Reshaping a nanobody against an SHSP domain-containing protein

Our target was an SHSP domain-containing protein from the TACK group, with this sequence: MVDQIKLSMDIPGVEKKNLELKVSEKTVIVRASAVIGKRNVHYYRRIDLPVEIDPDSVKARLTAGVLEITARIKPRGFREVTVE

The starting nanobody, numbered sequentially along its chain, was: QVQLQESGGGLVQAGGSLRLSCAASGHTSSLYEMGWFRQAPGKEREFVGAIFLKNNIESYADSVKDRFTISRDNAKNTVYLEMNNLKPEDTAVYYCAALVNRLYLGGGPSVVDYWGQGTQVTVSS

The predicted pose of the binder on its target:
């Protein structure tokens, strides 16, 4: 059983073909574009993640202008150390 | 210098819903992450879910990821746990937990800097 993260981003007007999502263990990069009315709108976010993730586990869903991203968290063990 | 106060616990029938609140007070600007643990009778405290306060990234234990939702309001000092489709196995004391350090609450109870007093949730069949 592995913990997951979830994050979301509003990108109104974006179609999947104009959405680029790149991920690493520590970073999510979103690039997207849309035409709203007569204007070109560009979206860019670089998100430095608070935990390391498994990039192969990333799932993304774009619904009603909201991009939802989930990913499994890689376990990071901490242990208590006795101070002598 | 941070105090955490849970509310919203109670008795609910299986399949029901409940929303817990955790209000933080004191030196709350230092908080990095807030979230929830639970402890069933005879078991260890286990991570439920959390939110990172800088960017509102949510995290969830696998056992609850599709049924529970973490959120916070515009006040920024209150975190909620919305629990849906509750099962008898969800019966536990639910504890609000907070971190100052840049760690992850899912690392277990030993990483927690501040605990609330707990609120009982009981799910009957």
């Amino acid at each position: 059983m592995v913990d997951q993260i979830k994050l979301s981003m509003d990108i109104p007007g974006v179609e999947k073909k104009n959405l680029e999502l790149k991920v690493s263990e520590k970073t999510v990069i979103v690039r997207a574009s849309a035409v709203i009315g007569k204007r070109n709108v560009h979206y860019y976010r670089r998100i430095d993640l608070p935990v390391e993730i498994d990039p192969d586990s990333v799932k993304a869903r774009l619904t009603a202008g909201v991009l939802e991203i989930t990913a499994r968290i890689k376990p990071r063990g901490f242990r208590e150390v006795t101070v002598e | 210098q941070v105090q955490l106060q849970e509310s919203g616990g109670g008795l609910v029938q299986a399949g029901g819903s409940l929303r817990l609140s955790c209000a933080a007070s004191g030196h709350t600007s230092s908080l990095y992450e807030m979230g929830w643990f639970r402890q069933a009778p005879g078991k260890e405290r286990e991570f439920v879910g959390a939110i990172f306060l800088k960017n509102n990234i949510e995290s969830y234990a696998d056992s609850v990821k599709d049924r529970f939702t973490i959120s916070r309001d515009n006040a920024k000092n209150t975190v909620y746990l919305e629990m849906n489709n509750l099962k008898p196995e969800d019966t536990a004391v639910y504890y609000c937990a907070a971190l100052v350090n840049r760690l992850y609450l899912g690392g277990g109870p030993s990483v927690v800097d501040y605990w609330g007093q707990g609120t009982q949730v009981t799910v009957s069949s």

Every structure and binding effect you will hear about was predicted by computer, and none was measured.

We began with Y32V+I57F+Y104L, and its predicted effect on binding was a large impairment. No reliable pose emerged, so we had only the old contacts to reason from. On the binder, Tyr32 in CDR1 had grazed the target's Pro50, and Ile57 in CDR2 had rested on Ile5 and Pro50. Tyr104 in CDR3 had hydrogen-bonded to the target's Asp3 while packing against Asp3, Val51 and Ile73. Leucine could not supply that bond, and phenylalanine may have crowded position 57. The starting design remained the current lead.

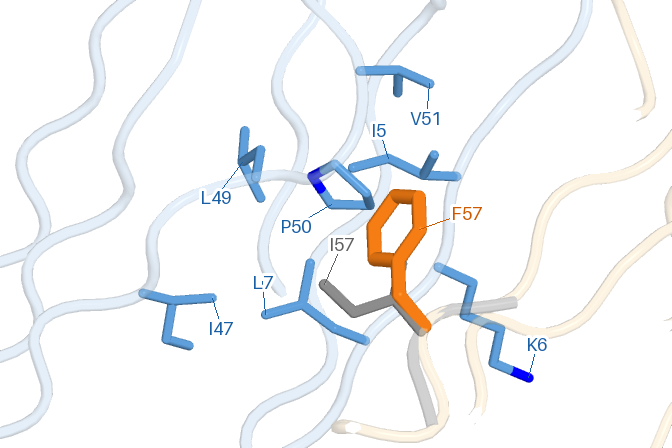
I57F is laid onto the earlier pose near the target's Ile5 and Pro50, with the old side chain gray, the new one orange and target residues blue. Each close-up shows one of several predicted models, with close polar atoms joined by dashes; only those that persist from model to model count as bonds in the text.

With F52L+N55H+E58Q+Y104H included, the binder was expected to fall far short of the current lead. Again it found no dependable placement. In CDR2, Phe52 had lain against the target's Pro50, Asn55 had brushed Asp48 and Pro50, and Glu58 had packed on Lys6 and made a backbone hydrogen bond with it. Aromatic rings stack well on proline, so leucine may have been a poorer partner, while histidine offered less reach than Tyr104.

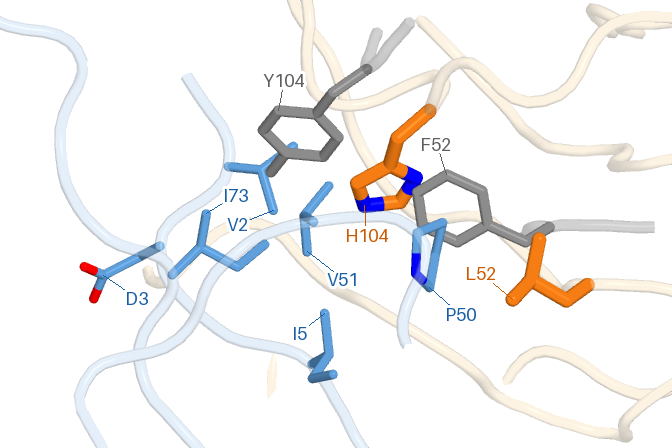
Y104H and F52L appear with the target's Asp3, Pro50, Val51 and Ile73.

Next came K54R+N101K+V112A, for which computed binding deteriorated sharply. None of these binder residues, one in CDR2 and two in CDR3, had held a steady contact with the target, yet the complex could no longer be modelled with confidence. The contacts did not explain this one.

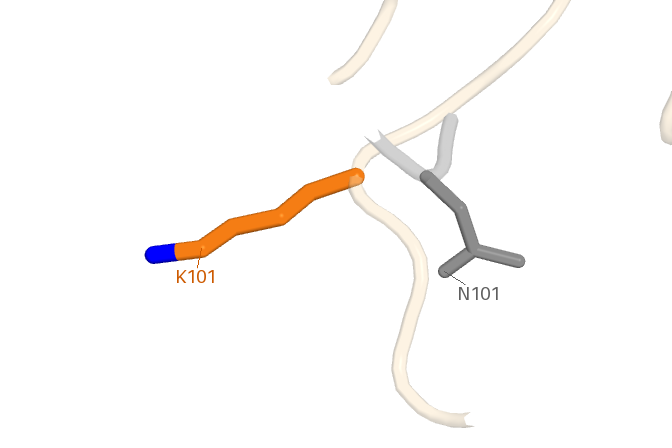
N101K is laid onto the earlier pose, with no target residue close enough to draw.

In the case of Y32R+F52Y+G106Y, predicted affinity dropped a long way. The pose became uncertain. Both Tyr32 and Phe52 had bordered the target's Pro50, and the swaps brought a charge and a hydroxyl toward that nonpolar ring. Gly106 in CDR3 had just skimmed Asp3. Glycine allows backbone bends that other residues resist, so tyrosine there may have distorted the loop.

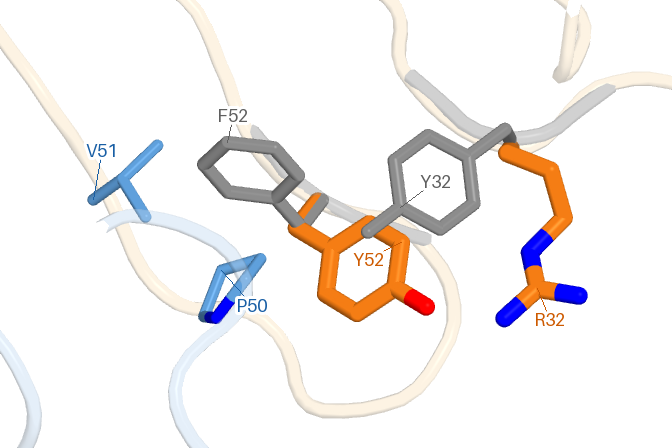
F52Y and Y32R are overlaid on the earlier pose beside the target's Pro50 and Val51.

For E58W+S59Y+Y104M+G106I, the forecast was a severe loss of binding. No trustworthy pose came back. Ser59 in CDR2 had lightly touched the target's Gln4, Ile5 and Ile73, and large rings at 58 and 59 may not have fitted along that strand. Methionine kept a greasy side chain at 104, but lacked both the ring and the hydroxyl that had suited Asp3 and its nonpolar neighbors.

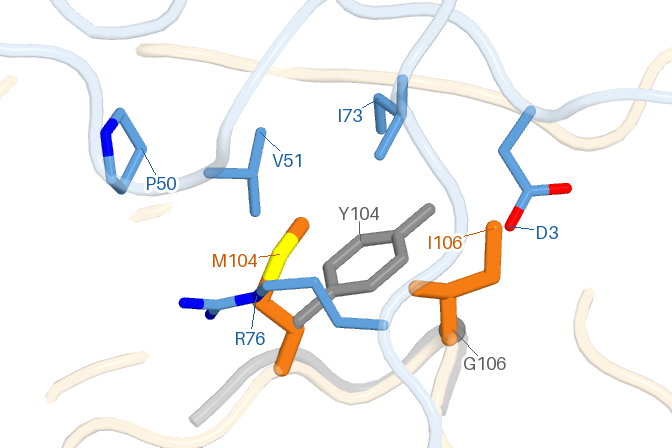
Y104M and G106I are placed on the earlier pose near the target's Asp3, Val51 and Ile73.

Carrying E33Q+N55L+V100K, the binder was predicted to outbind the current lead. Where Asn55 had only brushed the target's Asp48 and Pro50, Leu55 packed against Pro50, joining Phe52 and Ile57 around that ring. Position 33 in CDR1 and position 100 in CDR3 made no steady contact before or after, and the binder's Leu103 lost its contact with the target's Phe78. Better nonpolar cover of the proline was a plausible explanation, although leucine was never tested alone. All three swaps were carried forward in the new current lead.

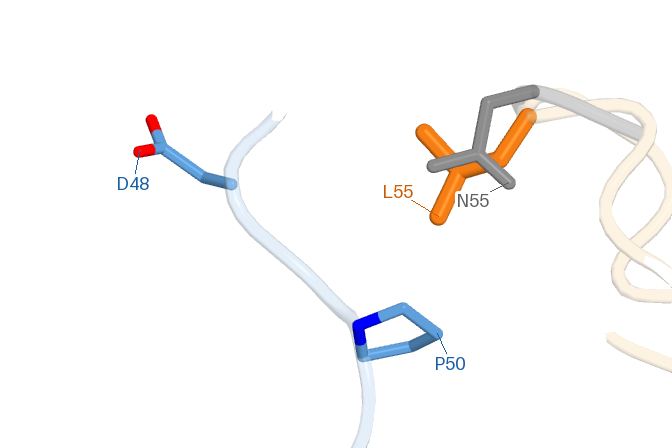
N55L is shown next to the target's Asp48 and Pro50.

We then had L55A+I57E+G106F+G107V, where modelled binding fell far below the current lead. This variant had no convincing pose. Alanine shortened the side chain that had reached the target's Pro50, and glutamate put a charge where Ile57 had met Ile5 and Pro50, a costly place to bury one. Two CDR3 glycines also went, including Gly107, which had no steady contact.

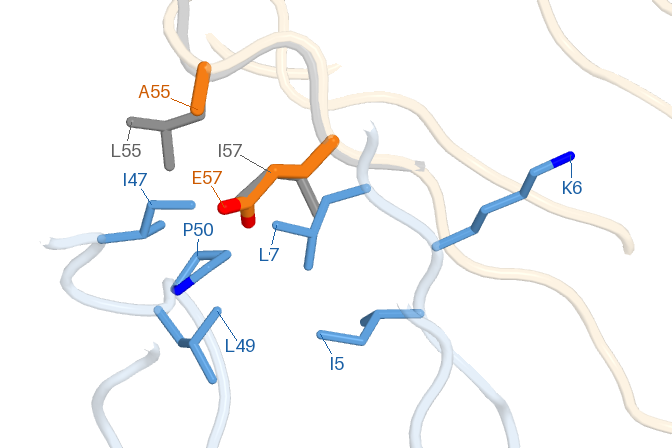
I57E and L55A are laid onto the earlier pose by the target's Ile5 and Pro50.

Given Y32G+F52M+E58D+G107L, affinity was expected to decrease steeply. The binder's placement was unresolved. Two aromatic rings disappeared from beside the target's Pro50, one of them replaced by a floppy methionine. Aspartate kept the charge of Glu58 and could in principle have kept its backbone bond to Lys6, but it favors an extended strand less, which may have mattered.

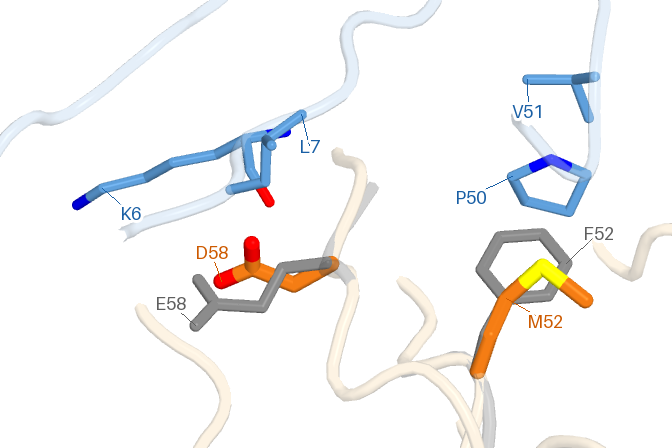
F52M and E58D are set on the earlier pose with the target's Lys6, Pro50 and Val51.

L55D+S59D+Y104E+G107K came out as a probable major impairment. With no secure pose, we could only note that three acids had arrived at largely nonpolar sites. Position 55 had faced the target's Pro50, 59 had approached Ile5 and Ile73, and 104 had covered Val51 and Ile73. Glu104 would also have risked repelling Asp3, the former hydrogen-bond partner of the tyrosine.

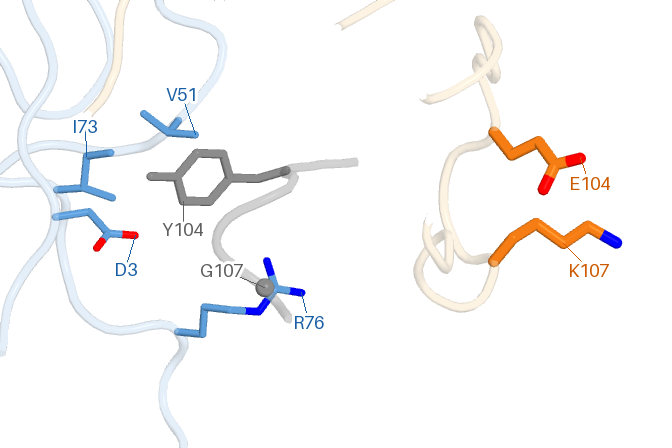
Y104E and G107K are overlaid on the earlier pose near the target's Asp3, Val51, Ile73 and Arg76.

With F52W+Y104R+G106T+G107R in place, the binder was computed to trail the current lead badly. Here we did have new contacts to inspect. Trp52 spread beyond the target's Pro50 onto Ile5 and Val51, and Thr106 packed on Val2, while Arg107 found no steady partner. Arg104 kept Val51, but gave up Asp3 and Ile73 and sat near the like-charged Arg76.

The binder's framework contacts shifted too. Phe47 moved from the target's Asp3 to Val2, and Tyr60 lost its backbone bond to Gln4. Asp62 gained a backbone bond to Met1 but came close to Asp3, another like charge. The extra packing apparently could not pay for the disturbed anchors.

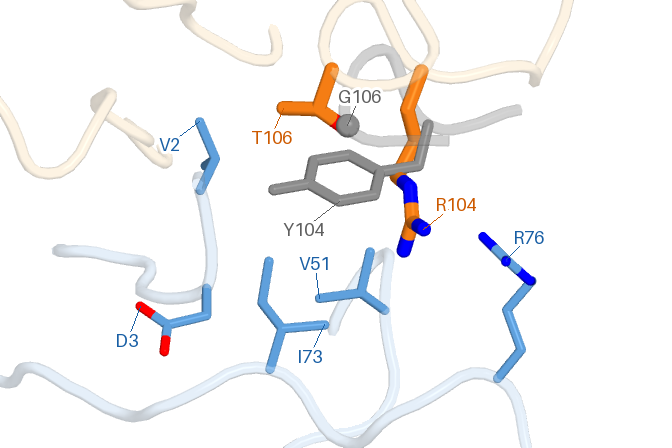
Y104R and G106T are shown with the target's Val2, Asp3, Val51, Ile73 and Arg76.

Then came Y32Q+I57M+S59D, and predicted binding was much weaker than for the current lead. No pose was settled on, even though Tyr104 and Phe52 were intact. Methionine was still nonpolar, but perhaps matched the target's Ile5 and Pro50 less well than the compact, branched Ile57. The charge at 59, near Ile5 and Ile73, and the lost ring at 32 were equally possible causes.

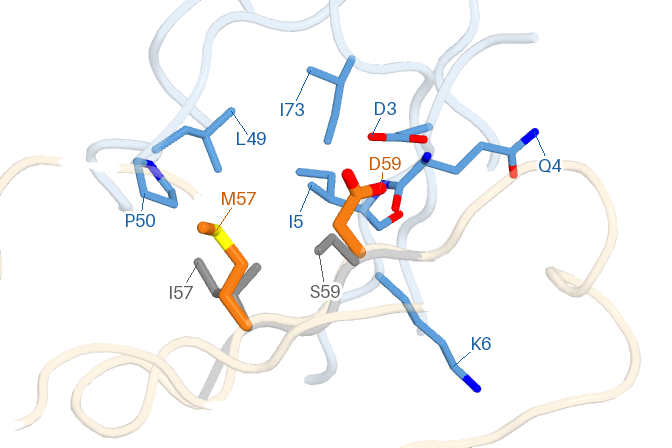
I57M and S59D are laid onto the earlier pose beside the target's Gln4, Ile5, Pro50 and Ile73.

Under Y32S+E58S+G106A+G107Q, expected affinity declined greatly. The modelled complex was unreliable. Glu58 had bonded to the target's Lys6 through its backbone, which serine retained, and the other three positions had made only faint contact or none. Direct contacts therefore explained little, and a change in loop shape was only a guess.

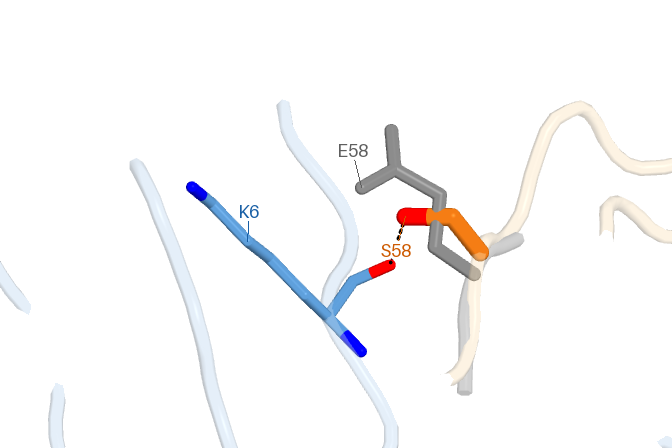
E58S is shown beside the target's Lys6.

For Y32E+G106L+G107T, the prediction was a heavy setback in binding. It too lacked a credible pose. All that had been directly at stake was Tyr32 grazing the target's Pro50 and Gly106 skimming Asp3. Perhaps the glycines let CDR3 present Tyr104, or Tyr32 supported the neighboring loops, but this variant could not separate those ideas.

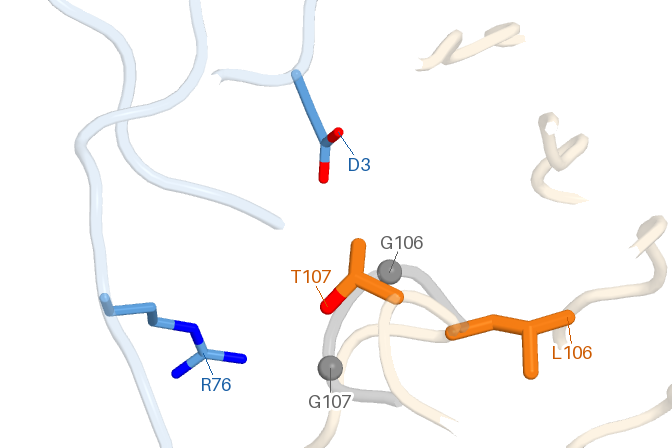
G107T and G106L appear with the target's Asp3 and Arg76.

With L99T+L103R+G108D+V112A on board, the binder was expected to outperform the current lead. All four swaps lay in CDR3, at positions with no steady target contact. Afterwards, the only new feature was Arg103 near the target's Arg76, a like-charge pairing that would ordinarily be unfavorable. So the contacts did not account for the gain. V112A had also appeared in an earlier losing variant, a reminder of how little a group tells us about one member. This became the current lead, with all four swaps kept.

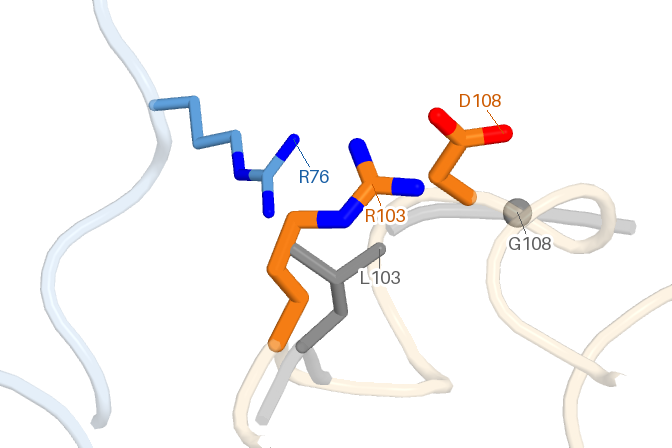
L103R and G108D are shown with the target's Arg76.

We moved to Y32G+G106D+D108Y, whose computed binding worsened greatly against the current lead. Its position on the target was left in doubt. Glycine removed the ring that had grazed Pro50, and Asp106 put a negative charge at a site that had skimmed the target's Asp3, inviting repulsion. Asp108 had made no steady contact, so its replacement was hard to interpret.

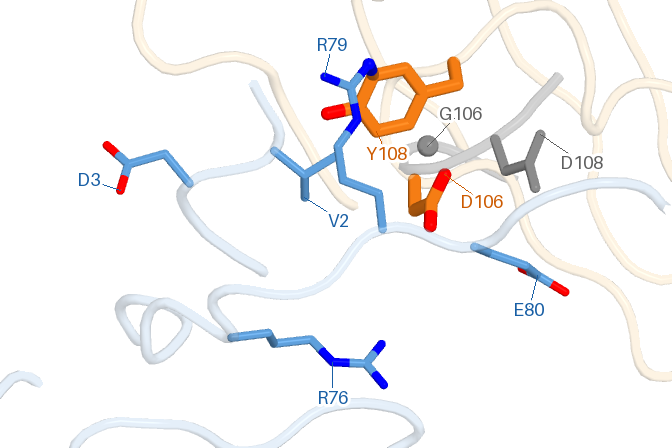
G106D and D108Y are shown with the target's Val2, Asp3, Arg76, Arg79 and Glu80.

In the case of F52H+E58D+R103S+Y104Q, affinity was predicted to fall substantially. No firm pose was obtained. Serine removed the positive charge near the target's Arg76, but any relief was evidently insufficient. Histidine offered Pro50 a smaller, more polar ring, and glutamine, though able to hydrogen-bond, lacked the broad face that Tyr104 had laid on Val51 and Ile73. Position 58 was again shortened beside Lys6.

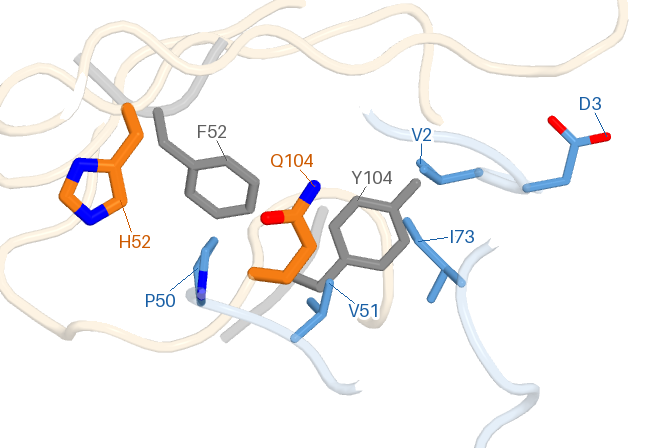
Y104Q and F52H appear with the target's Asp3, Pro50, Val51 and Ile73.

L55Y+I57R+S59G gave a probable large loss of binding. The binder adopted a different pose. Tyr55 left the target's Pro50, hydrogen-bonded to Asp3, packed on Asp3, Val51 and Ile73, and made a backbone hydrogen bond to Arg76. Arg57 kept Pro50 but lost Ile5 and approached the like-charged Arg76, while Gly59 now only brushed Asp48 and Pro50. Notice that Tyr55 had taken the site Tyr104 held in the current lead. That suggested the site suited tyrosine, but that filling it was not enough without the rest of the arrangement.

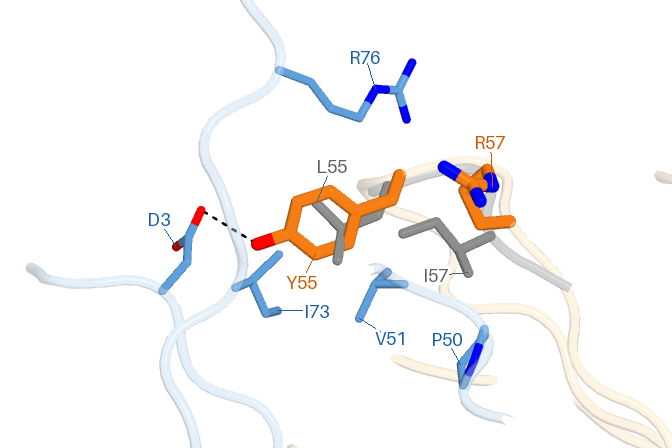
I57R and L55Y are shown near the target's Asp3, Pro50, Val51, Ile73 and Arg76, with the old binder laid onto the new pose.

The best design overall therefore combined E33Q+N55L+V100K with L99T+L103R+G108D+V112A. It was predicted to bind far better than the start, and its interface was modelled with confidence. Its sequence was: QVQLQESGGGLVQAGGSLRLSCAASGHTSSLYQMGWFRQAPGKEREFVGAIFLKLNIESYADSVKDRFTISRDNAKNTVYLEMNNLKPEDTAVYYCAATKNRRYLGGDPSVADYWGQGTQVTVSS

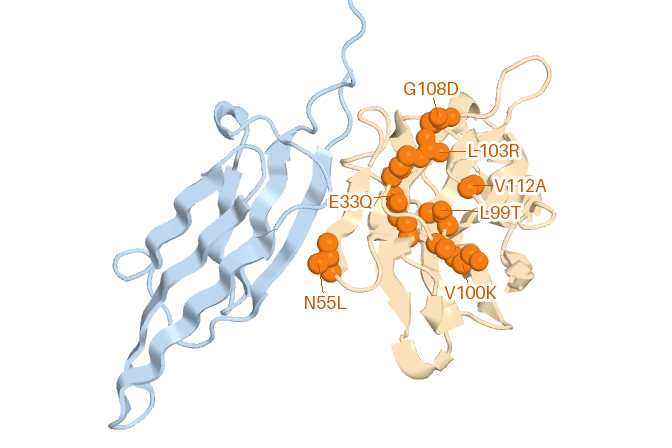
The whole final complex is shown with the target pale blue, the binder pale orange and side chains that differ from the start as orange spheres.

So what did this target want? The predictions favored a tyrosine at binder position 104, hydrogen-bonding to the target's Asp3 and covering Val51 and Ile73. They favored nonpolar side chains around the target's Pro50, namely Phe52, Leu55 and Ile57, with the last also reaching Ile5. They also favored backbone bonds from the binder's Glu58 and Tyr60 to the target's Lys6 and Gln4, flanked by framework residues Phe47, Asp62 and Lys65 packing on Asp3, Met1 and Gln4 respectively.

The changes to avoid, by these predictions, were charges at 55, 57, 59 or 104, and replacements of Phe52, Glu58 or Tyr104. Every variant that altered Tyr32, Gly106 or Gly107 also fared much worse, despite their slight or absent contacts. Because swaps always came in groups, these remained patterns rather than verdicts on single residues. Both predicted gains left the main anchors alone and changed residues that had touched the target lightly or not at all.